# Side-chain swaps in a minibinder against a MIP18 family-like protein

The target was a bacterial MIP18 family-like domain-containing protein, possibly a single domain of it.

Target sequence: MMKEKIIEQLRYVIDPELGINVVDLGLIYDININEGNVFILMTLTTPGCPLHDSIVGGVKRALADIEGIKDIDVQITWNPPWTPERMSDEALRQLGHR

Starting binder sequence: GAEYRDLDPADQEIAEEALQALLRGGPGALVFFLRAMIRAFERSARSGRRVFEAMLRLARRRGVSPSLLEEAEALYRAERRRAARR

Computed backbone of the complex, before any changes:
Amino acid sequence: MMKEKIIEQLRYVIDPELGINVVDLGLIYDININEGNVFILMTLTTPGCPLHDSIVGGVKRALADIEGIKDIDVQITWNPPWTPERMSDEALRQLGHR
Amino acid sequence: GAEYRDLDPADQEIAEEALQALLRGGPGALVFFLRAMIRAFERSARSGRRVFEAMLRLARRRGVSPSLLEEAEALYRAERRRAARR
Repeated sequence: MMKEKIIEQLRYVIDPELGINVVDLGLIYDININEGNVFILMTLTTPGCPLHDSIVGGVKRALADIEGIKDIDVQITWNPPWTPERMSDEALRQLGHR
Repeated sequence: GAEYRDLDPADQEIAEEALQALLRGGPGALVFFLRAMIRAFERSARSGRRVFEAMLRLARRRGVSPSLLEEAEALYRAERRRAARR
């Protein structure tokens, strides 16, 4: 399915500060797909981060070649604020080994 | 609870790492605190608990804000539960 393929590709997008992908960090809040139009609601670990454009660009690039996507809209939100409790077990394992 | 001086050197190093994360503050404080706790629990459940107890006593003496300590304690309890499942 397209949603699972999107999630799989998002695992290649790395938060450069933590070195962990955006999915395992719990930064992806919502994915909506409507007739090839993909909307991604996500956050960052640090409000006001200068990496905003880099991470958004990485998301768009990671999804660019998925067949059936006509447009990709990525929106950053701070509500609810991200907390480390959103991290998957895999992210926590990687964090402990850094 | 456990005192810093009673920890072995490896646990002392982790307790200091956790304390410095909270003293430095800022957006990464809780993530780096959590990293230290994960490392302590990977050594043992006892290390995890003793490191947190010792760090907490030091953090209170050093004036780390009560609200930051509440958030740190919530993360500690979550990691304690996660570690117990391994």

All structures and outcomes here were computed, with no binding measurements behind them.

## L75P

The first mutant put proline in place of binder Leu75, a helix 4 residue that lay against the target's Pro84 and Glu85. Predicted binding was reduced, and the starting design remained the parent sequence. The mutant could not be placed reliably on the target. Proline lacks a backbone amide hydrogen, so it probably disturbed the helix as well as removing leucine's packing.

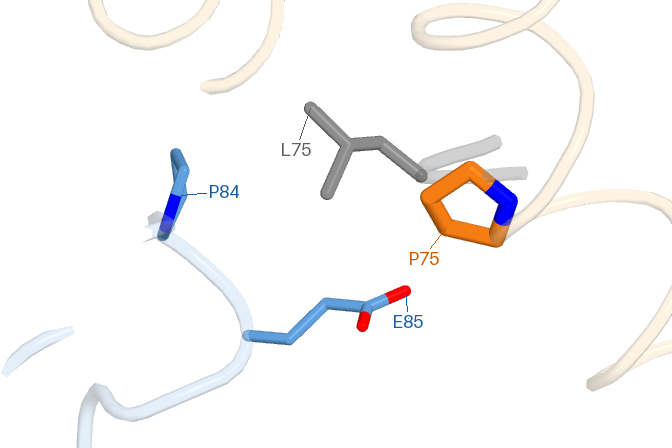
L75P laid onto the parent's pose, with the old side chain gray, the new one orange, and target Pro84 and Glu85 blue. These views use one predicted model apiece and draw its polar contacts as dashes; the description keeps to bonds found in a majority of the models.

## R35I

Arg35, on the binder's helix 2, rested against target Leu95 and was swapped for isoleucine. The mutant came out behind in the prediction and was dropped. Its binding geometry was uncertain, but a short, branched side chain may have been unable to reach Leu95 as the long, flexible arginine had.

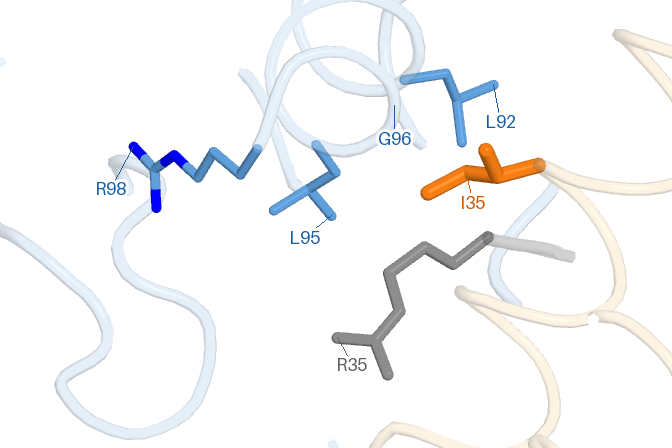
R35I with target Leu92, Leu95, Gly96 and Arg98.

## E42K

This swap reversed the charge of binder Glu42, a helix 2 residue with no consistent target contact. It was predicted to be tolerated, without a gain, and the parent sequence was kept. No dependable model of the complex emerged, so the result only tentatively suggested that charge mattered little here.

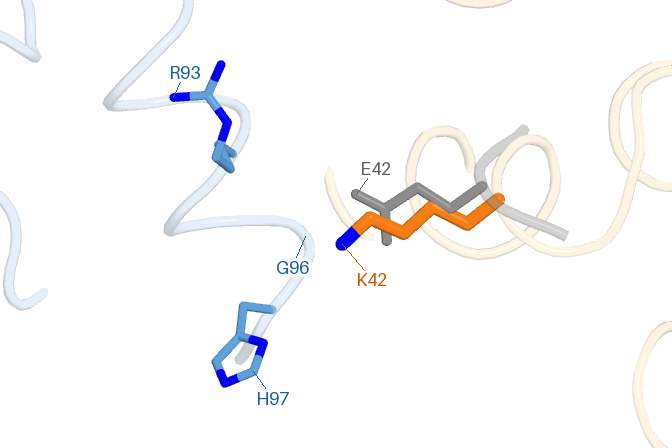
E42K with target Arg93, Gly96 and His97.

## R39S

Serine replaced binder Arg39, which only grazed target Gly96 from helix 2. The mutant underperformed in silico and was set aside. Its position on the target was unresolved, and the faint original contact did little to explain the loss. Arginine's reach or charge may have mattered.

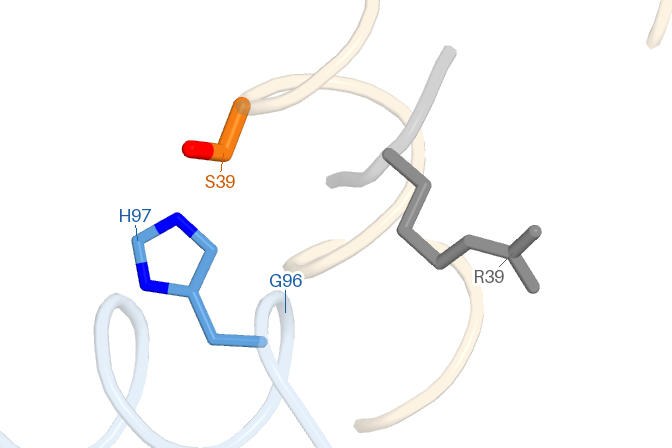
R39S superimposed on the parent's pose, with target Gly96 and His97.

## A78M

Binder Ala78, on helix 4, had no lasting contact with the target and was changed to methionine. Predicted binding was greatly improved, and A78M entered the parent sequence. Met78 nestled against target Glu85 and Leu92. Its long, flexible, nonpolar side chain likely filled space that alanine could not reach, adding cover to a leucine already contacted by the binder's Leu34, Ile38 and Arg82.

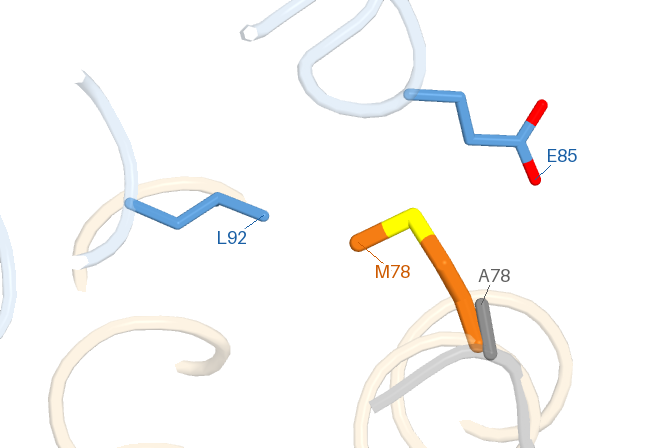
A78M with target Glu85 and Leu92.

## R35W

With Met78 in place, binder Arg35 on helix 2, a neighbor of target Leu95, was changed to tryptophan. The swap was predicted to be severely damaging and was not kept. No trustworthy bound arrangement was found. Since isoleucine had also lost ground, hydrophobicity alone seemed insufficient, and arginine's slender shape or charged tip probably contributed.

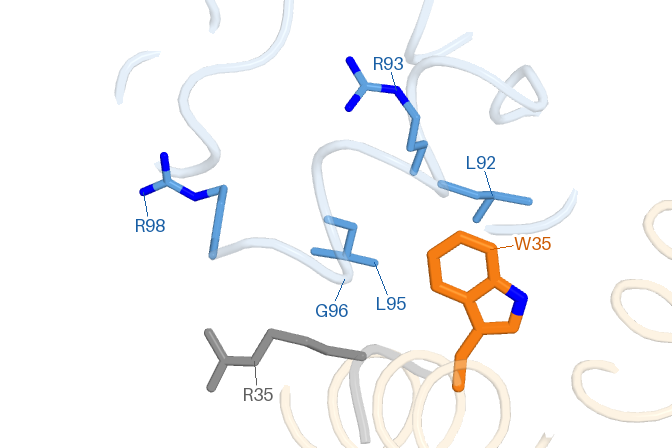
R35W laid onto the parent's pose, with target Leu92, Arg93, Leu95, Gly96 and Arg98.

## R82A

Binder Arg82 leaned on target Leu92 from helix 4, and this mutant trimmed it to alanine. It came out far behind in the prediction, so arginine stayed. The new contacts could not be established. A lone methyl group presumably left Leu92 less covered, and the positive charge was gone too.

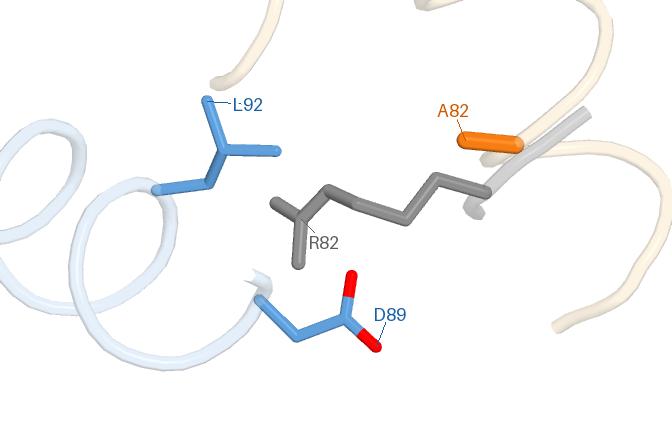
R82A with target Asp89 and Leu92.

## R82W

The same binder arginine, lying against target Leu92, was next swapped for tryptophan. Predicted binding was sharply reduced, and the parent sequence stood. The complex was too uncertain to interpret in detail, but bulk alone apparently could not substitute for a flexible, positively charged chain.

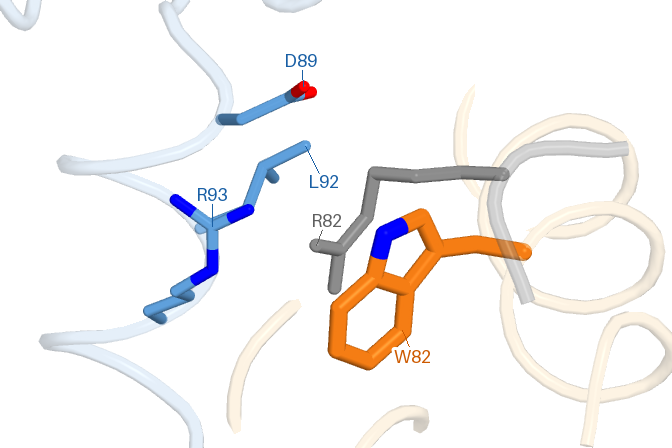
R82W with target Asp89, Leu92 and Arg93.

## R39P

Proline replaced binder Arg39, which in the current parent sequence formed hydrogen bonds to the backbone of target Gly96 and Arg98. The swap was predicted to weaken binding greatly and was discarded. The mutant had no reliable placement. Like serine, proline could not reproduce arginine's long reach, and it may also have distorted helix 2.

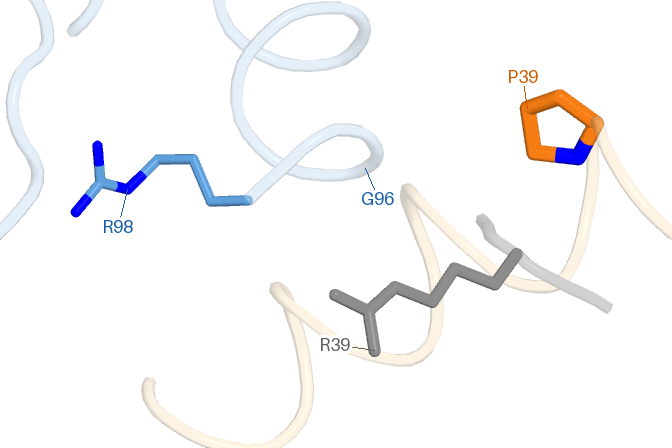
R39P superimposed on the parent's pose, with target Gly96 and Arg98.

## I38P

Binder Ile38, on helix 2, sat against target Leu92, Leu95 and Gly96 and was changed to proline. This mutant underperformed by a wide margin in silico and was dropped. How it would sit on the target remained unclear. Losing isoleucine's fit against that patch was a likely cause, possibly compounded by strain in the helix.

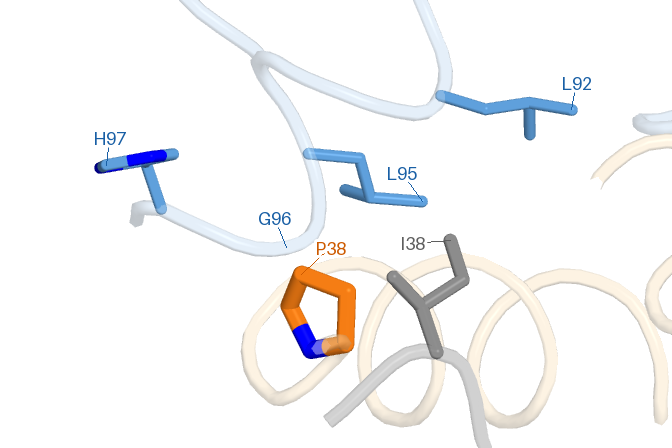
I38P laid onto the parent's pose, with target Leu92, Leu95, Gly96 and His97.

## A74R

Arginine replaced binder Ala74, a helix 4 residue that just brushed target Glu85. The swap was predicted to be advantageous and joined A78M in the parent sequence. Arg74 still made only marginal contact with Glu85 in this model, while binder Leu30 gained a contact with target Pro84. Attraction between opposite charges, or a small shift of the interface, might have helped, but the contacts did not settle the reason.

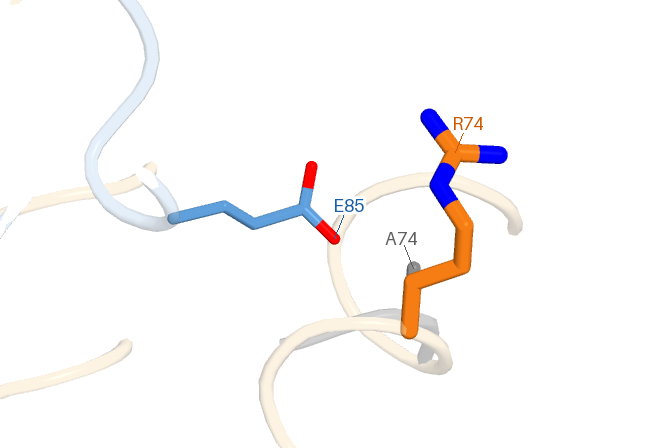
A74R with target Glu85.

## I38S

In the updated parent sequence, binder Ile38 still met target Leu92, Leu95 and Gly96, and it was swapped for serine. Predicted binding was much reduced, so isoleucine was retained. No convincing complex was obtained. Small, polar serine probably could not fill the nonpolar space beside the two leucines.

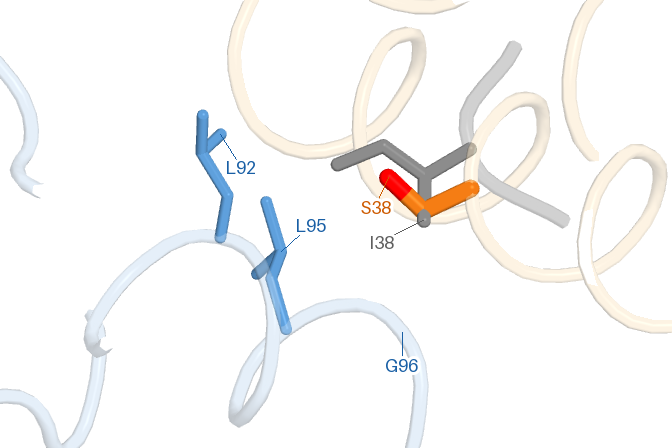
I38S with target Leu92, Leu95 and Gly96.

## I38K

Lysine was then tried in place of binder Ile38, facing the same three target residues. The swap was predicted to be highly damaging and was rejected. Its contacts could not be assigned with confidence. Lysine offered length but lacked isoleucine's branched shape, and burying its charge against leucines would likely have been costly.

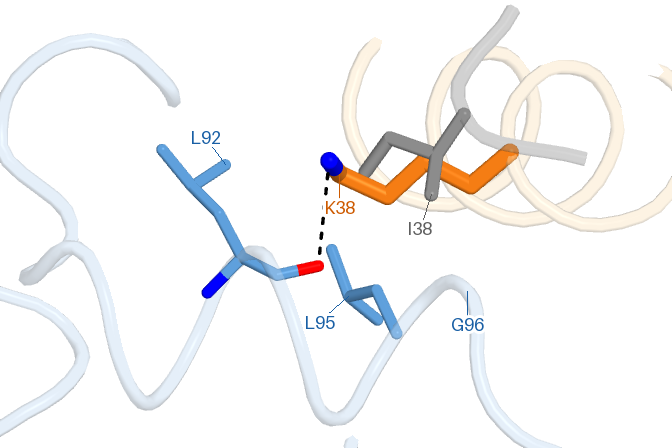
I38K with target Leu92, Leu95 and Gly96.

## E3L

Glu3, in a loop near the binder's N-terminus, made no persistent target contact and became leucine. Predicted binding was essentially unchanged, and the swap was not carried forward. Leu3 did not engage the target either, so this position was probably too remote for its chemistry to matter.

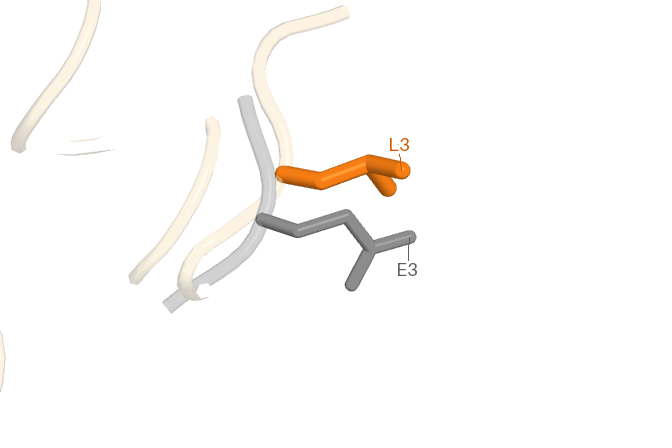
E3L, with no target residue close enough to be drawn.

## I38M

This mutant put methionine at binder position 38, where isoleucine contacted target Leu92, Leu95 and Gly96. In the prediction it came out far behind the parent sequence, which was kept. Met38 retained only the Gly96 contact, and binder Leu34 also lost touch with target Leu92. Because even a hydrophobic replacement fared poorly, the four swaps together suggested a need for isoleucine's compact, branched shape.

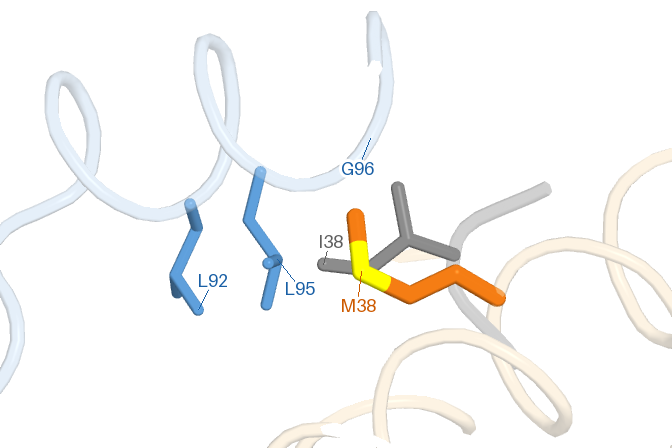
I38M with target Leu92, Leu95 and Gly96.

## R82H

Histidine replaced binder Arg82, which by now formed a salt bridge with target Asp89 as well as resting on Leu92. The swap was predicted to weaken binding severely and was not adopted. His82 only skimmed those two residues, and binder Leu30 lost its contact with target Pro84. Histidine is shorter and mostly uncharged at neutral pH, so, like alanine and tryptophan, it probably lacked the necessary combination of reach and charge.

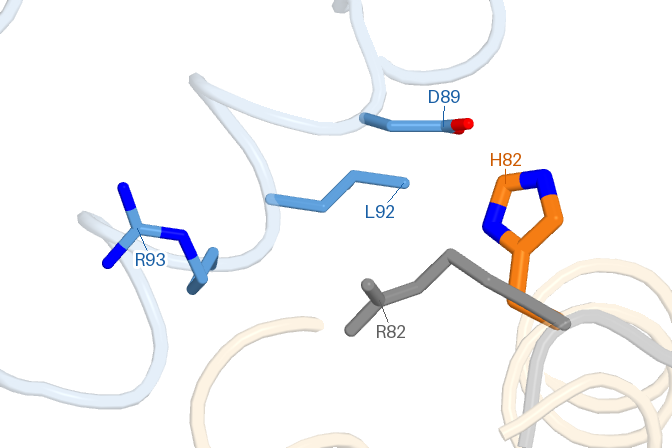
R82H with target Asp89, Leu92 and Arg93.

## G28L

Binder Gly28, in the loop before helix 2, had no regular partner on the target and was changed to leucine. The mutant outperformed the parent sequence in silico and took its place, carrying A74R and A78M along. Leu28 lay against target Glu17. Although glutamate ends in a charge, its methylene groups offer nonpolar surface, which the leucine may have used to extend the interface.

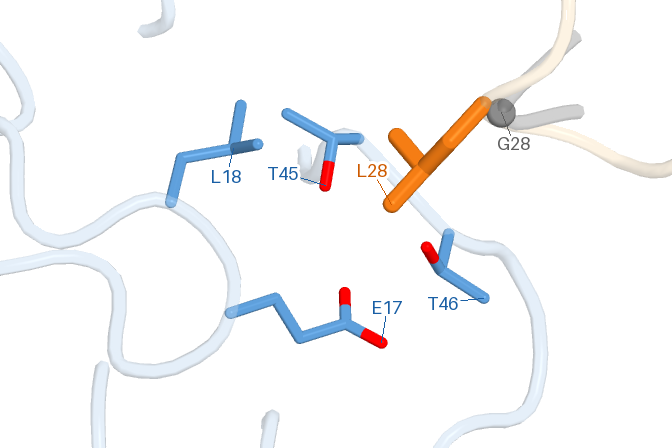
G28L with target Glu17, Leu18, Thr45 and Thr46.

## L34V

Binder Leu34, which touched target Leu92 and Leu95 from helix 2, was shortened to valine. Predicted binding was reduced, and leucine stayed. Val34 contacted target Pro84 instead of the two leucines, while binder Val31 lost its own contact with Pro84. Valine preserved the nonpolar character but seemed too short to reach the original partners.

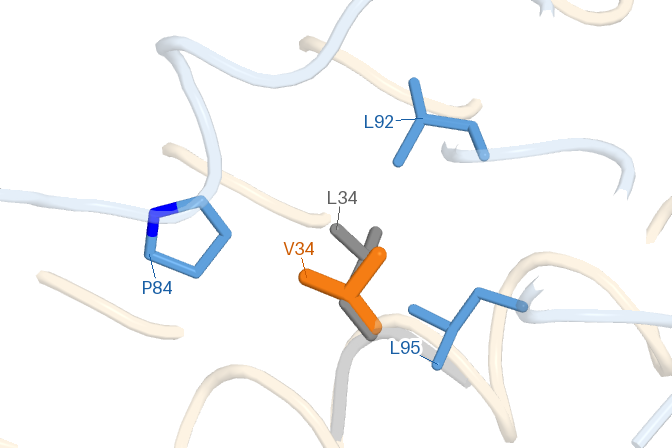
L34V with target Pro84, Leu92 and Leu95.

## L34Q

Glutamine was also tried in place of binder Leu34, opposite target Leu92 and Leu95. The prediction put this mutant far behind, leaving the parent sequence as it was. Gln34 scarcely reached target Leu92, and binder Met78 lost its contact with that residue. A new salt bridge between binder Arg85 and target Asp89 evidently did not compensate. The polar amide likely disrupted a hydrophobic cluster, which would explain why it cost more than valine.

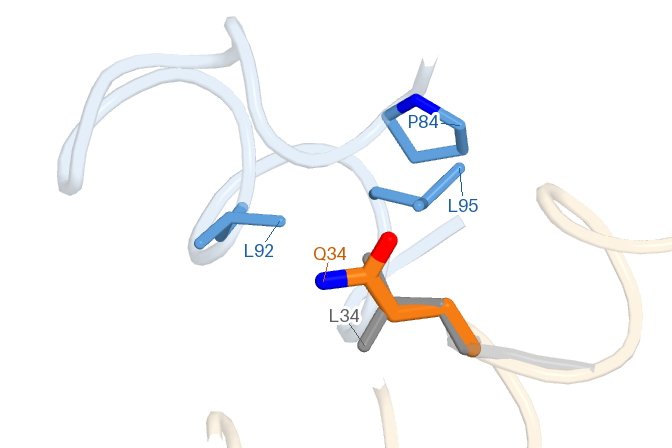
L34Q with target Pro84, Leu92 and Leu95.

## G28L, A74R and A78M together

The best design of the series combined these three swaps. It came out far ahead of the starting design in the prediction, and its interface was modelled with confidence.

Final binder sequence: GAEYRDLDPADQEIAEEALQALLRGGPLALVFFLRAMIRAFERSARSGRRVFEAMLRLARRRGVSPSLLEEAERLYRMERRRAARR

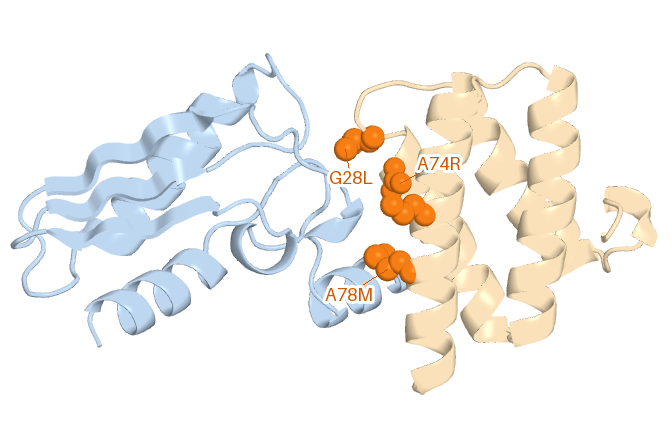
The whole final complex, with the target pale blue, the binder pale orange, and the side chains from G28L, A74R and A78M as orange spheres.

## What the predictions favored

The predictions favored closely fitted nonpolar side chains around target Leu92 and Leu95. On the binder, that meant leucine at 34, isoleucine at 38 and methionine at 78, which spanned target Glu85 and Leu92 and gave the largest predicted gain. Binder Leu75 covered target Pro84 and Glu85, and binder Leu28 extended the interface to target Glu17. The binder's Pro27, Leu30 and Val31 together contacted target Leu18, Thr46, Trp82, Pro84 and Leu95, but were never varied.

Around this core, the models favored arginines. Binder Arg35 lay along target Leu95, binder Arg39 hydrogen-bonded to the target backbone at Gly96 and Arg98, and binder Arg82 paired with target Asp89 while covering Leu92. Binder Arg74 formed a salt bridge with target Glu85 in the final model, although that bridge was absent when the swap was first made.

The changes to avoid, by these predictions, were prolines in the contacting helices, shorter or polar residues at binder position 34, and replacement of Ile38, even by methionine. Every tested substitute for the arginines at 35, 39 and 82 was also disfavored. The swaps at binder positions 3 and 42, where the original residues had no consistent target contact, were predicted to be tolerated but added nothing.